Nanobody substitutions against a CBS domain-containing protein

The target is a CBS domain-containing protein from Chromatiaceae.

Target sequence: MDVGAVPDILNLTQRSHPMQTVAQVLQHKGNEVWTIDPDASVLDAIGEMARKDSGALVVVEGPRVLGMISERQYARGVALMGRSSRDTRVRDIMRADGPSVTPGTDVITCMQLITEHRTRHLPVMSDKELVGLVSIGDLVAAIIVDQQHTIEQLQSFIAIATG

Starting nanobody, numbered sequentially along its chain: QVQLQESGGGLVQAGGSLKLSCTASGLISSIHRMGWFRQIARKKREFVASIKIDDGRTNYLDSVKGRFIISRDDAKNTLYLQMNSLKPEDTAVYYCAAGENPAASIINPEDYYWGQGTQVTVSS

Modelled complex:
Amino acid sequence: MDVGAVPDILNLTQRSHPMQTVAQVLQHKGNEVWTIDPDASVLDAIGEMARKDSGALVVVEGPRVLGMISERQYARGVALMGRSSRDTRVRDIMRADGPSVTPGTDVITCMQLITEHRTRHLPVMSDKELVGLVSIGDLVAAIIVDQQHTIEQLQSFIAIATG
Amino acid sequence: QVQLQESGGGLVQAGGSLKLSCTASGLISSIHRMGWFRQIARKKREFVASIKIDDGRTNYLDSVKGRFIISRDDAKNTLYLQMNSLKPEDTAVYYCAAGENPAASIINPEDYYWGQGTQVTVSS
């Protein structure tokens, strides 16, 4: 019996299932992007997050993306500082220096950016235009689907090799 | 609850001017922001200009800044867009929009009332 016939499992996962991109994630989840004006109150921002069931909003002024606001910015910029959410503006606490990605960015790179920058959302930009938003949940779901496809391919290979 | 009616579109030569009007009716006391968008066939609507009702603050698409002027007549509930130095690239259907939600940005079209649109055609 030839003991060298079993493929390297690491190579199988890399060769048999190409890494998903942000474009593919958006195709499944949709391209909806929840946004807010920088001069809106933080209270309005929290209300909008609740209505859209989203932990973050992209801050947009006219055609320009200025940054992001999340529950983290509220906690740090309003609650801990003793400010009023009614009287604080989104531009005063938003994160303006956060990372963004393109439709061609792969999911693993997105997870690295999320970890490195301690963020849970990544705006998706194409030619300076906001085209989507991906969350850590969206990325995890995409990774789980990829792993399930890899498991199914390995199970099929094993069945063929032993049958 | 808000109805918007655009007028003033038409055919104009490059370098010419055109003034669009948008009259708002219905439950207009709740409007926080008004603006103009435009749409070239088979593309998404593009922001052109906006004005906040409370403070008159304006915002413009970079490519029209200095050429287009948004203004409002409160007594007539009418929004205007003065378009000067028109270029063939400005050819589009122009839509008036009105938003009630002070949190809404100009990118989320579902947060706005929309007019029927008026065609602007700029010949070279």
């Amino acid at each position: 019996m030839d003991v060298g016939a079993v493929p390297d499992i690491l190579n199988l996962t890399q060769r048999s299932h190409p890494m998903q991109t942000v474009a593919q994630v958006l195709q499944h989840k949709g391209n909806e992007v929840w946004t807010i004006d920088p001069d809106a109150s933080v209270l309005d921002a929290i209300g909008e997050m609740a209505r859209k069931d989203s932990g973050a909003l992209v801050v947009v002024e006219g055609p320009r993306v200025l940054g992001m606001i999340s529950e983290r910015q509220y906690a740090r910029g309003v609650a801990l500082m003793g400010r009023s959410s009614r009287d604080t503006r989104v531009r005063d606490i938003m994160r303006a220096d956060g990372p963004s990605v393109t439709p061609g960015t792969d999911v693993i790179t997105c997870m690295q950016l999320i970890t490195e920058h301690r963020t849970r959302h990544l705006p998706v930009m194409s030619d300076k235009e906001l085209v989507g938003l991906v969350s850590i949940g969206d990325l995890v779901a995409a990774i789980i689907v990829d792993q399930q496809h890899t498991i199914e391919q390995l199970q099929s290979f094993i069945a063929i090799a032993t049958g | 609850q808000v109805q918007l009616q655009e007028s003033g579109g038409g055919l104009v030569q490059a370098g010419g001017s055109l003034k669009l009007s948008c009259t708002a009716s219905g439950l207009i006391s709740s409007i926080h922001r008004m603006g103009w968008f435009r749409q070239i066939a088979r593309k998404k609507r593009e922001f052109v200009a906006s004005i906040k009702i409370d403070d008159g603050r304006t915002n413009y698409l970079d490519s029209v800044k200095g050429r287009f002027i948004i203004s409002r007549d409160d007594a007539k509930n009418t929004l205007y867009l003065q378009m000067n130095s028109l270029k063939p690239e400005d050819t589009a259907v122009y839509y008036c929009a009105a938003g009630e939600n002070p949190a809404a940005s100009i990118i989320n079209p579902e947060d706005y009332y929309w007019g029927q649109g008026t065609q602007v055609t700029v010949s070279s």

Every structure and binding effect here is computed rather than measured.

1. Binder CDR3 residues N101 and S105 hydrogen-bond to target E48 and T35, respectively. If only improvements count, does N101A with S105G qualify? It doesn't; predicted binding drops sharply. The mutant has no reliable pose, plausibly because both hydrogen-bonding side chains are gone.

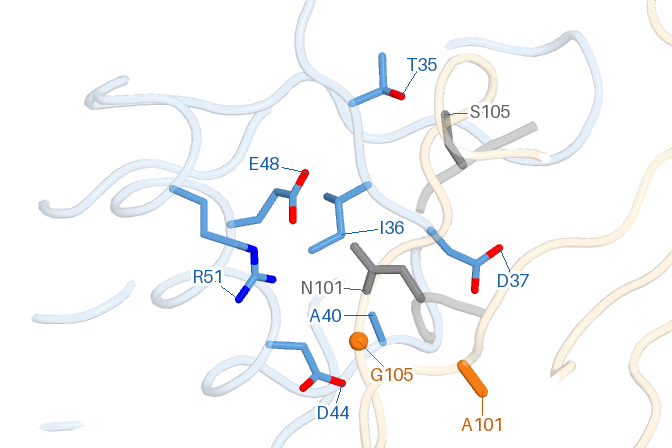
N101A and S105G on the parent's pose, with old side chains gray, new ones orange and target residues, including T35 and E48, blue. Here and below, any dashes link polar atoms that lie close in one sampled model; some don't hold up in repeat predictions, and the text doesn't count them.

2. Binder S105 also rests against target V60, while Y112, further along CDR3, makes no lasting contact. Would S105T with Y112N outcompete the parent sequence? Yes, it is predicted to, and both substitutions carry forward. T105 keeps the hydrogen bond and fits against target T35, I36, D37 and V60, although binder R33 loses its salt bridge to D37. With N112 still unengaged, threonine's extra methyl group is the likelier contributor.

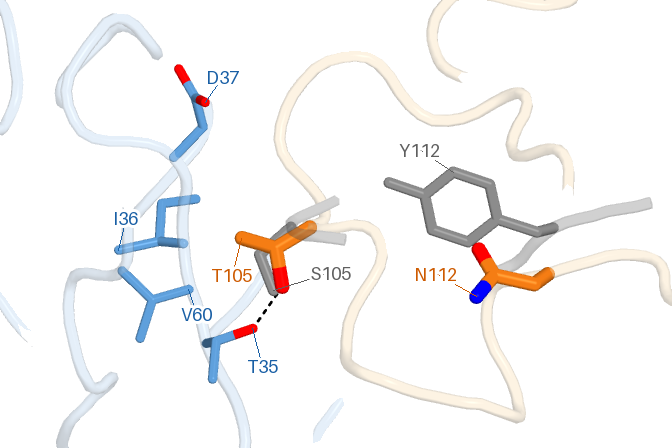
S105T and Y112N, with target T35, I36, D37 and V60.

3. Binder N59 in CDR2 touches target E61 and G62. In CDR3, A103 meets target D44 and shares a backbone hydrogen bond with D37. What's the verdict on N59I with A103V? Unfavourable, with much weaker predicted binding. No dependable pose emerges. Branched valine may crowd the backbone pairing, or isoleucine may suit the acidic E61 poorly.

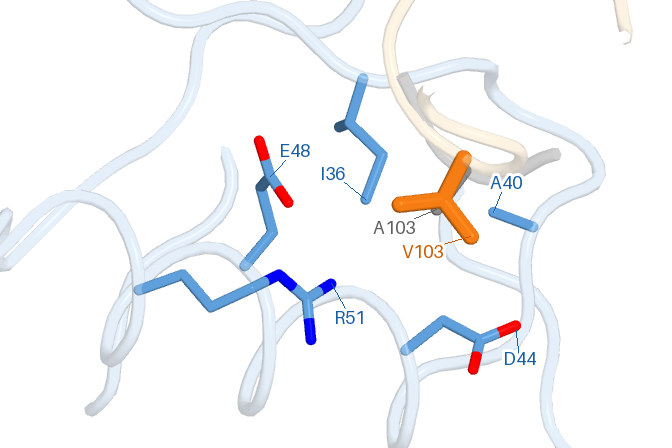
A103V, with target I36, A40 and D44.

4. In CDR3, binder I107 lies against target T35 and V60, while N108 hydrogen-bonds to target V33 and T35 and touches W34. Does binding get worse or better with I107V and N108T? Worse, the prediction says. The mutant cannot be placed with confidence; its shorter side chains may fall short of these partners.

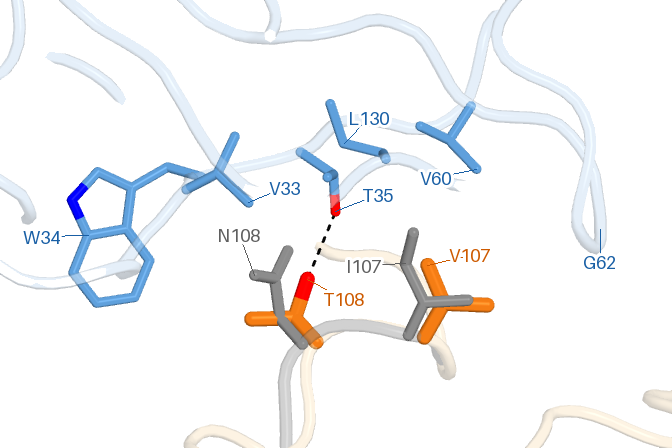
I107V and N108T, with target V33, W34, T35 and V60.

5. Binder E110 in CDR3 leans on target W34 near E32, and binder D111 forms a salt bridge with target K52 near E48. Is binding better after E110N and D111N, or not? It's predicted to be far worse, with no trustworthy pose. Losing the salt bridge and disturbing the tryptophan contact may outweigh any relief from neighbouring negative charges.

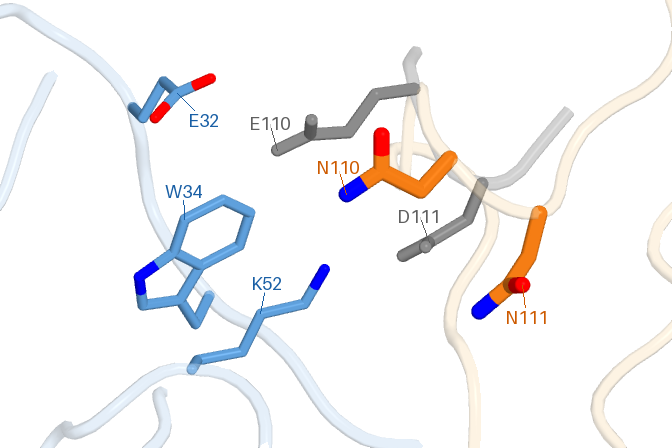
E110N and D111N, with target E32, W34 and K52.

6. Binder R57 in CDR2 forms salt bridges with target D39 and E61, and binder N101 hydrogen-bonds to E48 on a target helix. Does R57K with N101R qualify as an improvement? It qualifies; predicted binding goes up, making this the parent sequence. K57 keeps only the E61 bridge. R101 forms a salt bridge with E48 and lies along target R51, which may more than repay its closeness to the positive charges of target R51 and K52.

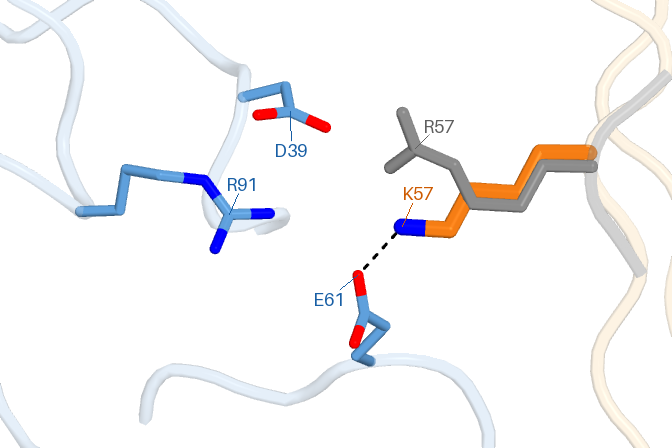
R57K, with target D39, E61 and R91.

7. The binder's own K52, in CDR2, pairs with target D37 and D39, as R101 does with target E48. Would K52P with R101Y outcompete the parent sequence? No, it is expected to lose badly. Its placement is uncertain, possibly because two positive charges facing an acidic surface disappear. Proline could also distort CDR2.

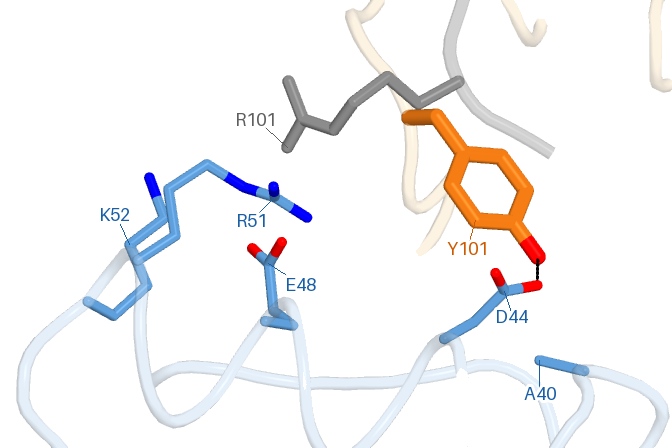
R101Y, with target D44, E48, R51 and K52.

8. Binder A103 sits against target D44 and bonds to the D37 backbone, while binder E110 touches target W34. What's the verdict on A103R with E110I? Strongly unfavourable for predicted binding. No convincing pose results. Arginine may be too bulky for so close an approach, despite the acids nearby, and isoleucine may fit W34 poorly.

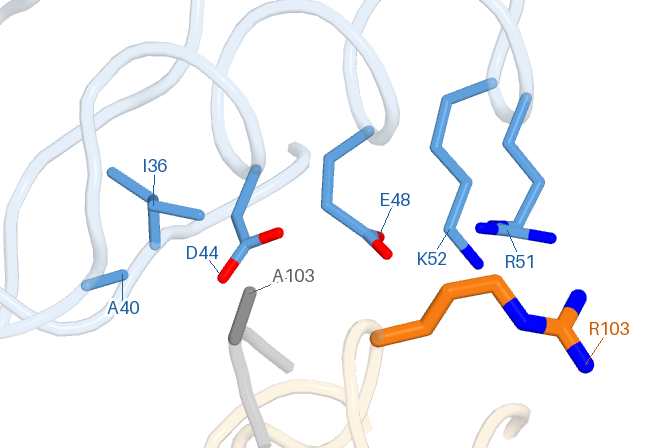
A103R on the parent's pose, with target I36, A40, D44 and E48.

9. Neither binder D54 in CDR2 nor G99 in CDR3 consistently touches the target. Does binding get worse or better with D54R and G99L? Much worse, by prediction. The new residues make no steady contact either, yet binder K57, N108 and E110 lose packing against target E61, T35 and W34, respectively. Direct contacts don't explain this; altered loop shape might.

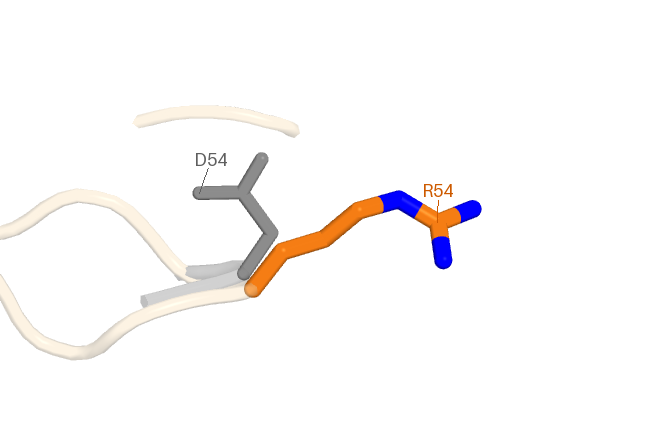
D54R, with no target residue near enough to draw.

10. Binder A103 contacts target D37 and D44, and binder I107 spans target T35 and V60. Is binding better after A103G and I107L, or not? Better, yes, as modelled, and both are kept. G103 gives up D44 but preserves the backbone bond to D37, L107 retains only V60, and binder K57 regains its bridge to target D39. Glycine may let the loop settle more comfortably, though neither substitution is tested alone.

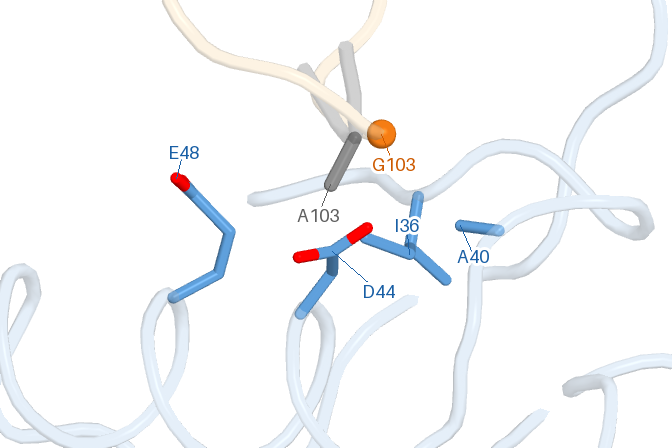
A103G, with target I36, A40, D44 and E48.

11. Binder H32 in CDR1 has no stable contact, and A104 in CDR3 only grazes target I36 and E48. Does H32Y with A104S make the cut? It does; computed binding rises, and the mutant becomes the parent sequence. Y32 rests on target D37 and hydrogen-bonds to it, while S104 just brushes it. Binder R33 recovers its D37 salt bridge as binder K52 loses its bridge to target D39. Fuller engagement of D37 is the likely benefit.

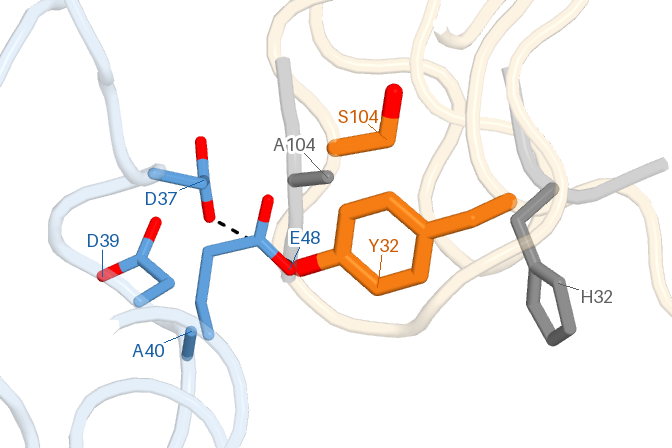
H32Y and A104S, with target D37, D39, A40 and E48.

12. Binder T105 hydrogen-bonds to target T35 and nestles against I36, D37 and V60, while binder E110 rests on target W34. Would T105H with E110F outcompete the parent sequence? No, it is predicted to lose by a wide margin. The nanobody shifts, putting H105 against target E32 and W34 and leaving F110 without a steady partner. New contacts form, including a salt bridge from binder D62 to target R64, but binder G103 and L107 let go of D37 and V60. Histidine may be too large for threonine's niche.

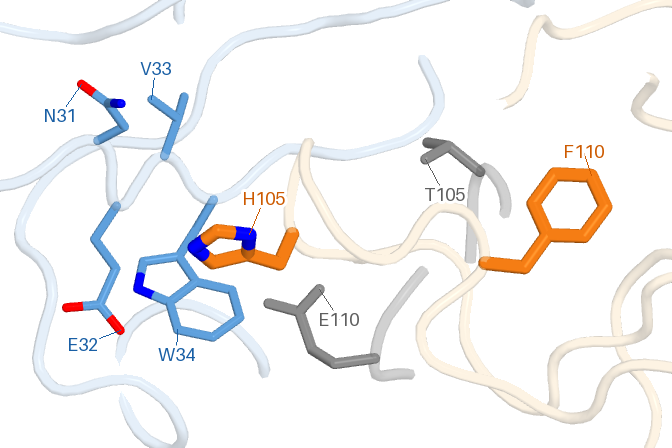
T105H and E110F, with the parent laid onto the new pose beside target E32 and W34.

13. Binder T105 and N108 both hydrogen-bond to target T35, and N108 also bonds to the backbone of target V33. What's the verdict on T105Q with N108M? Unfavourable, with far weaker modelled binding. Q105 hardly reaches T35, M108 lies against target E32, and binder G103 loses its backbone bond. Glutamine is probably too long, and methionine lacks asparagine's hydrogen-bonding amide.

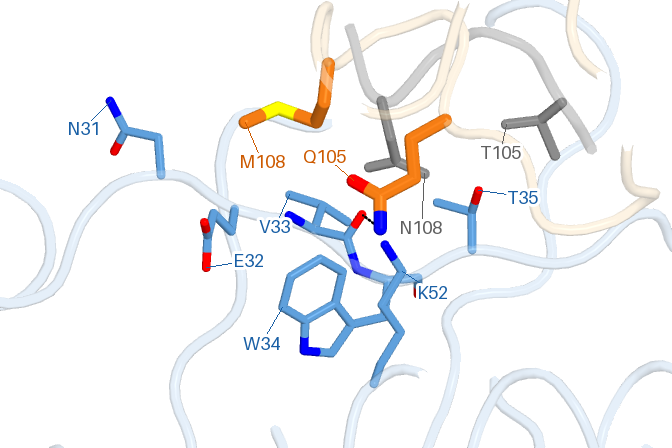
T105Q and N108M, with the parent laid onto the new pose beside target E32, V33, W34 and T35.

14. Binder K52 now only skims target D37 and D39, and binder E110 still meets target W34. Does binding get worse or better with K52E and E110I? Far worse, according to the prediction. No clear pose is found. Glutamate at 52 could repel the two aspartates, and replacing E110 may cost the W34 contact.

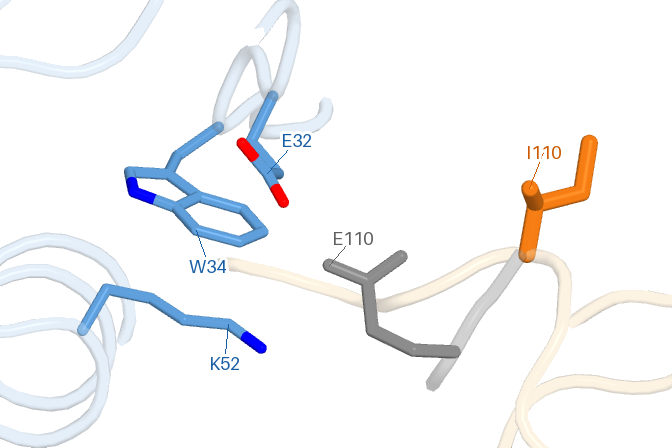
E110I on the parent's pose, with target E32, W34 and K52.

15. Binder R33 in CDR1 forms a salt bridge with target D37, and P102 in CDR3 touches target D44. Is binding better after R33L and P102V, or not? It's computed to be much worse. V102 still touches D44, but L33 has no steady partner, and binder N108 loses its bonds to the backbone of target V33 and T35. An earlier mutant improves despite losing the R33 bridge, so the loss of proline's rigidity may also matter.

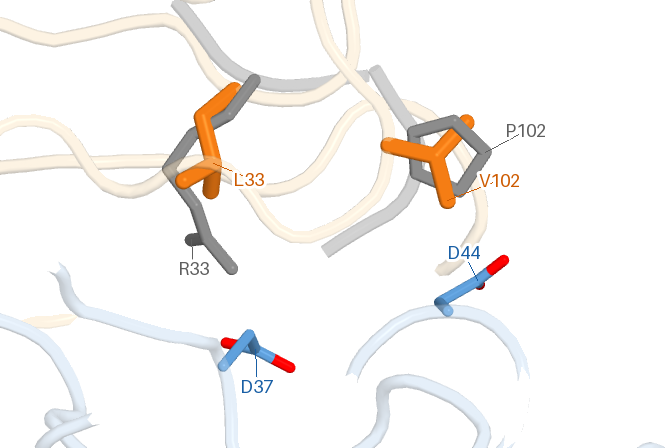
R33L and P102V, with target D37 and D44.

The best design carries H32Y, R57K, N101R, A103G, A104S, S105T, I107L and Y112N. Its interface is confidently modelled, and it is predicted to bind far better than the starting nanobody.

Final sequence: QVQLQESGGGLVQAGGSLKLSCTASGLISSIYRMGWFRQIARKKREFVASIKIDDGKTNYLDSVKGRFIISRDDAKNTLYLQMNSLKPEDTAVYYCAAGERPGSTILNPEDNYWGQGTQVTVSS

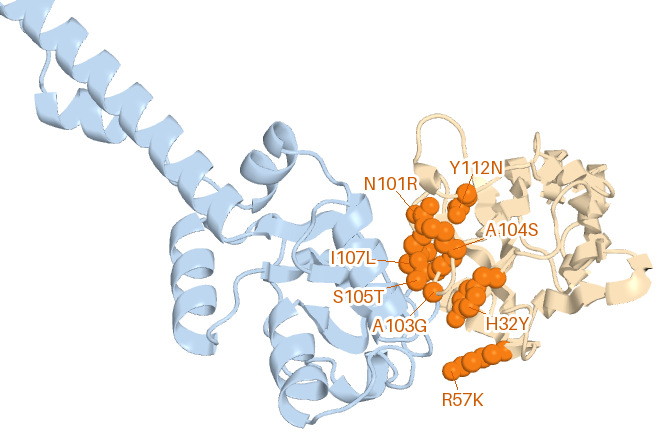
The final complex, with the target pale blue, the binder pale orange and side chains that differ from the start as orange spheres.

What does this target want from a binder? Because the substitutions come in pairs, preferences at single positions are inferred. The predictions favour a CDR3 fitted closely to the target loop from V33 to D37. That means a compact, hydrogen-bonding threonine at binder position 105, asparagine at 108 to engage the backbone, and glycine or alanine at 103. Leucine or isoleucine at 107 covers target V60, glutamate at 110 rests on W34, and binder F47 and N59 add packing around target G62.

They also favour complementary polar partners around this core: binder Y32 and R33 for target D37, K57 for target E61, R101 for target E48, and D111 for target K52. They disfavour extra bulk at binder positions 103 and 105, shortening 107 and 108 together, replacing P102, N108 or E110, and removing the positive charge at 52 or 101. Even binder D54 and G99, which make no steady contact, call for caution.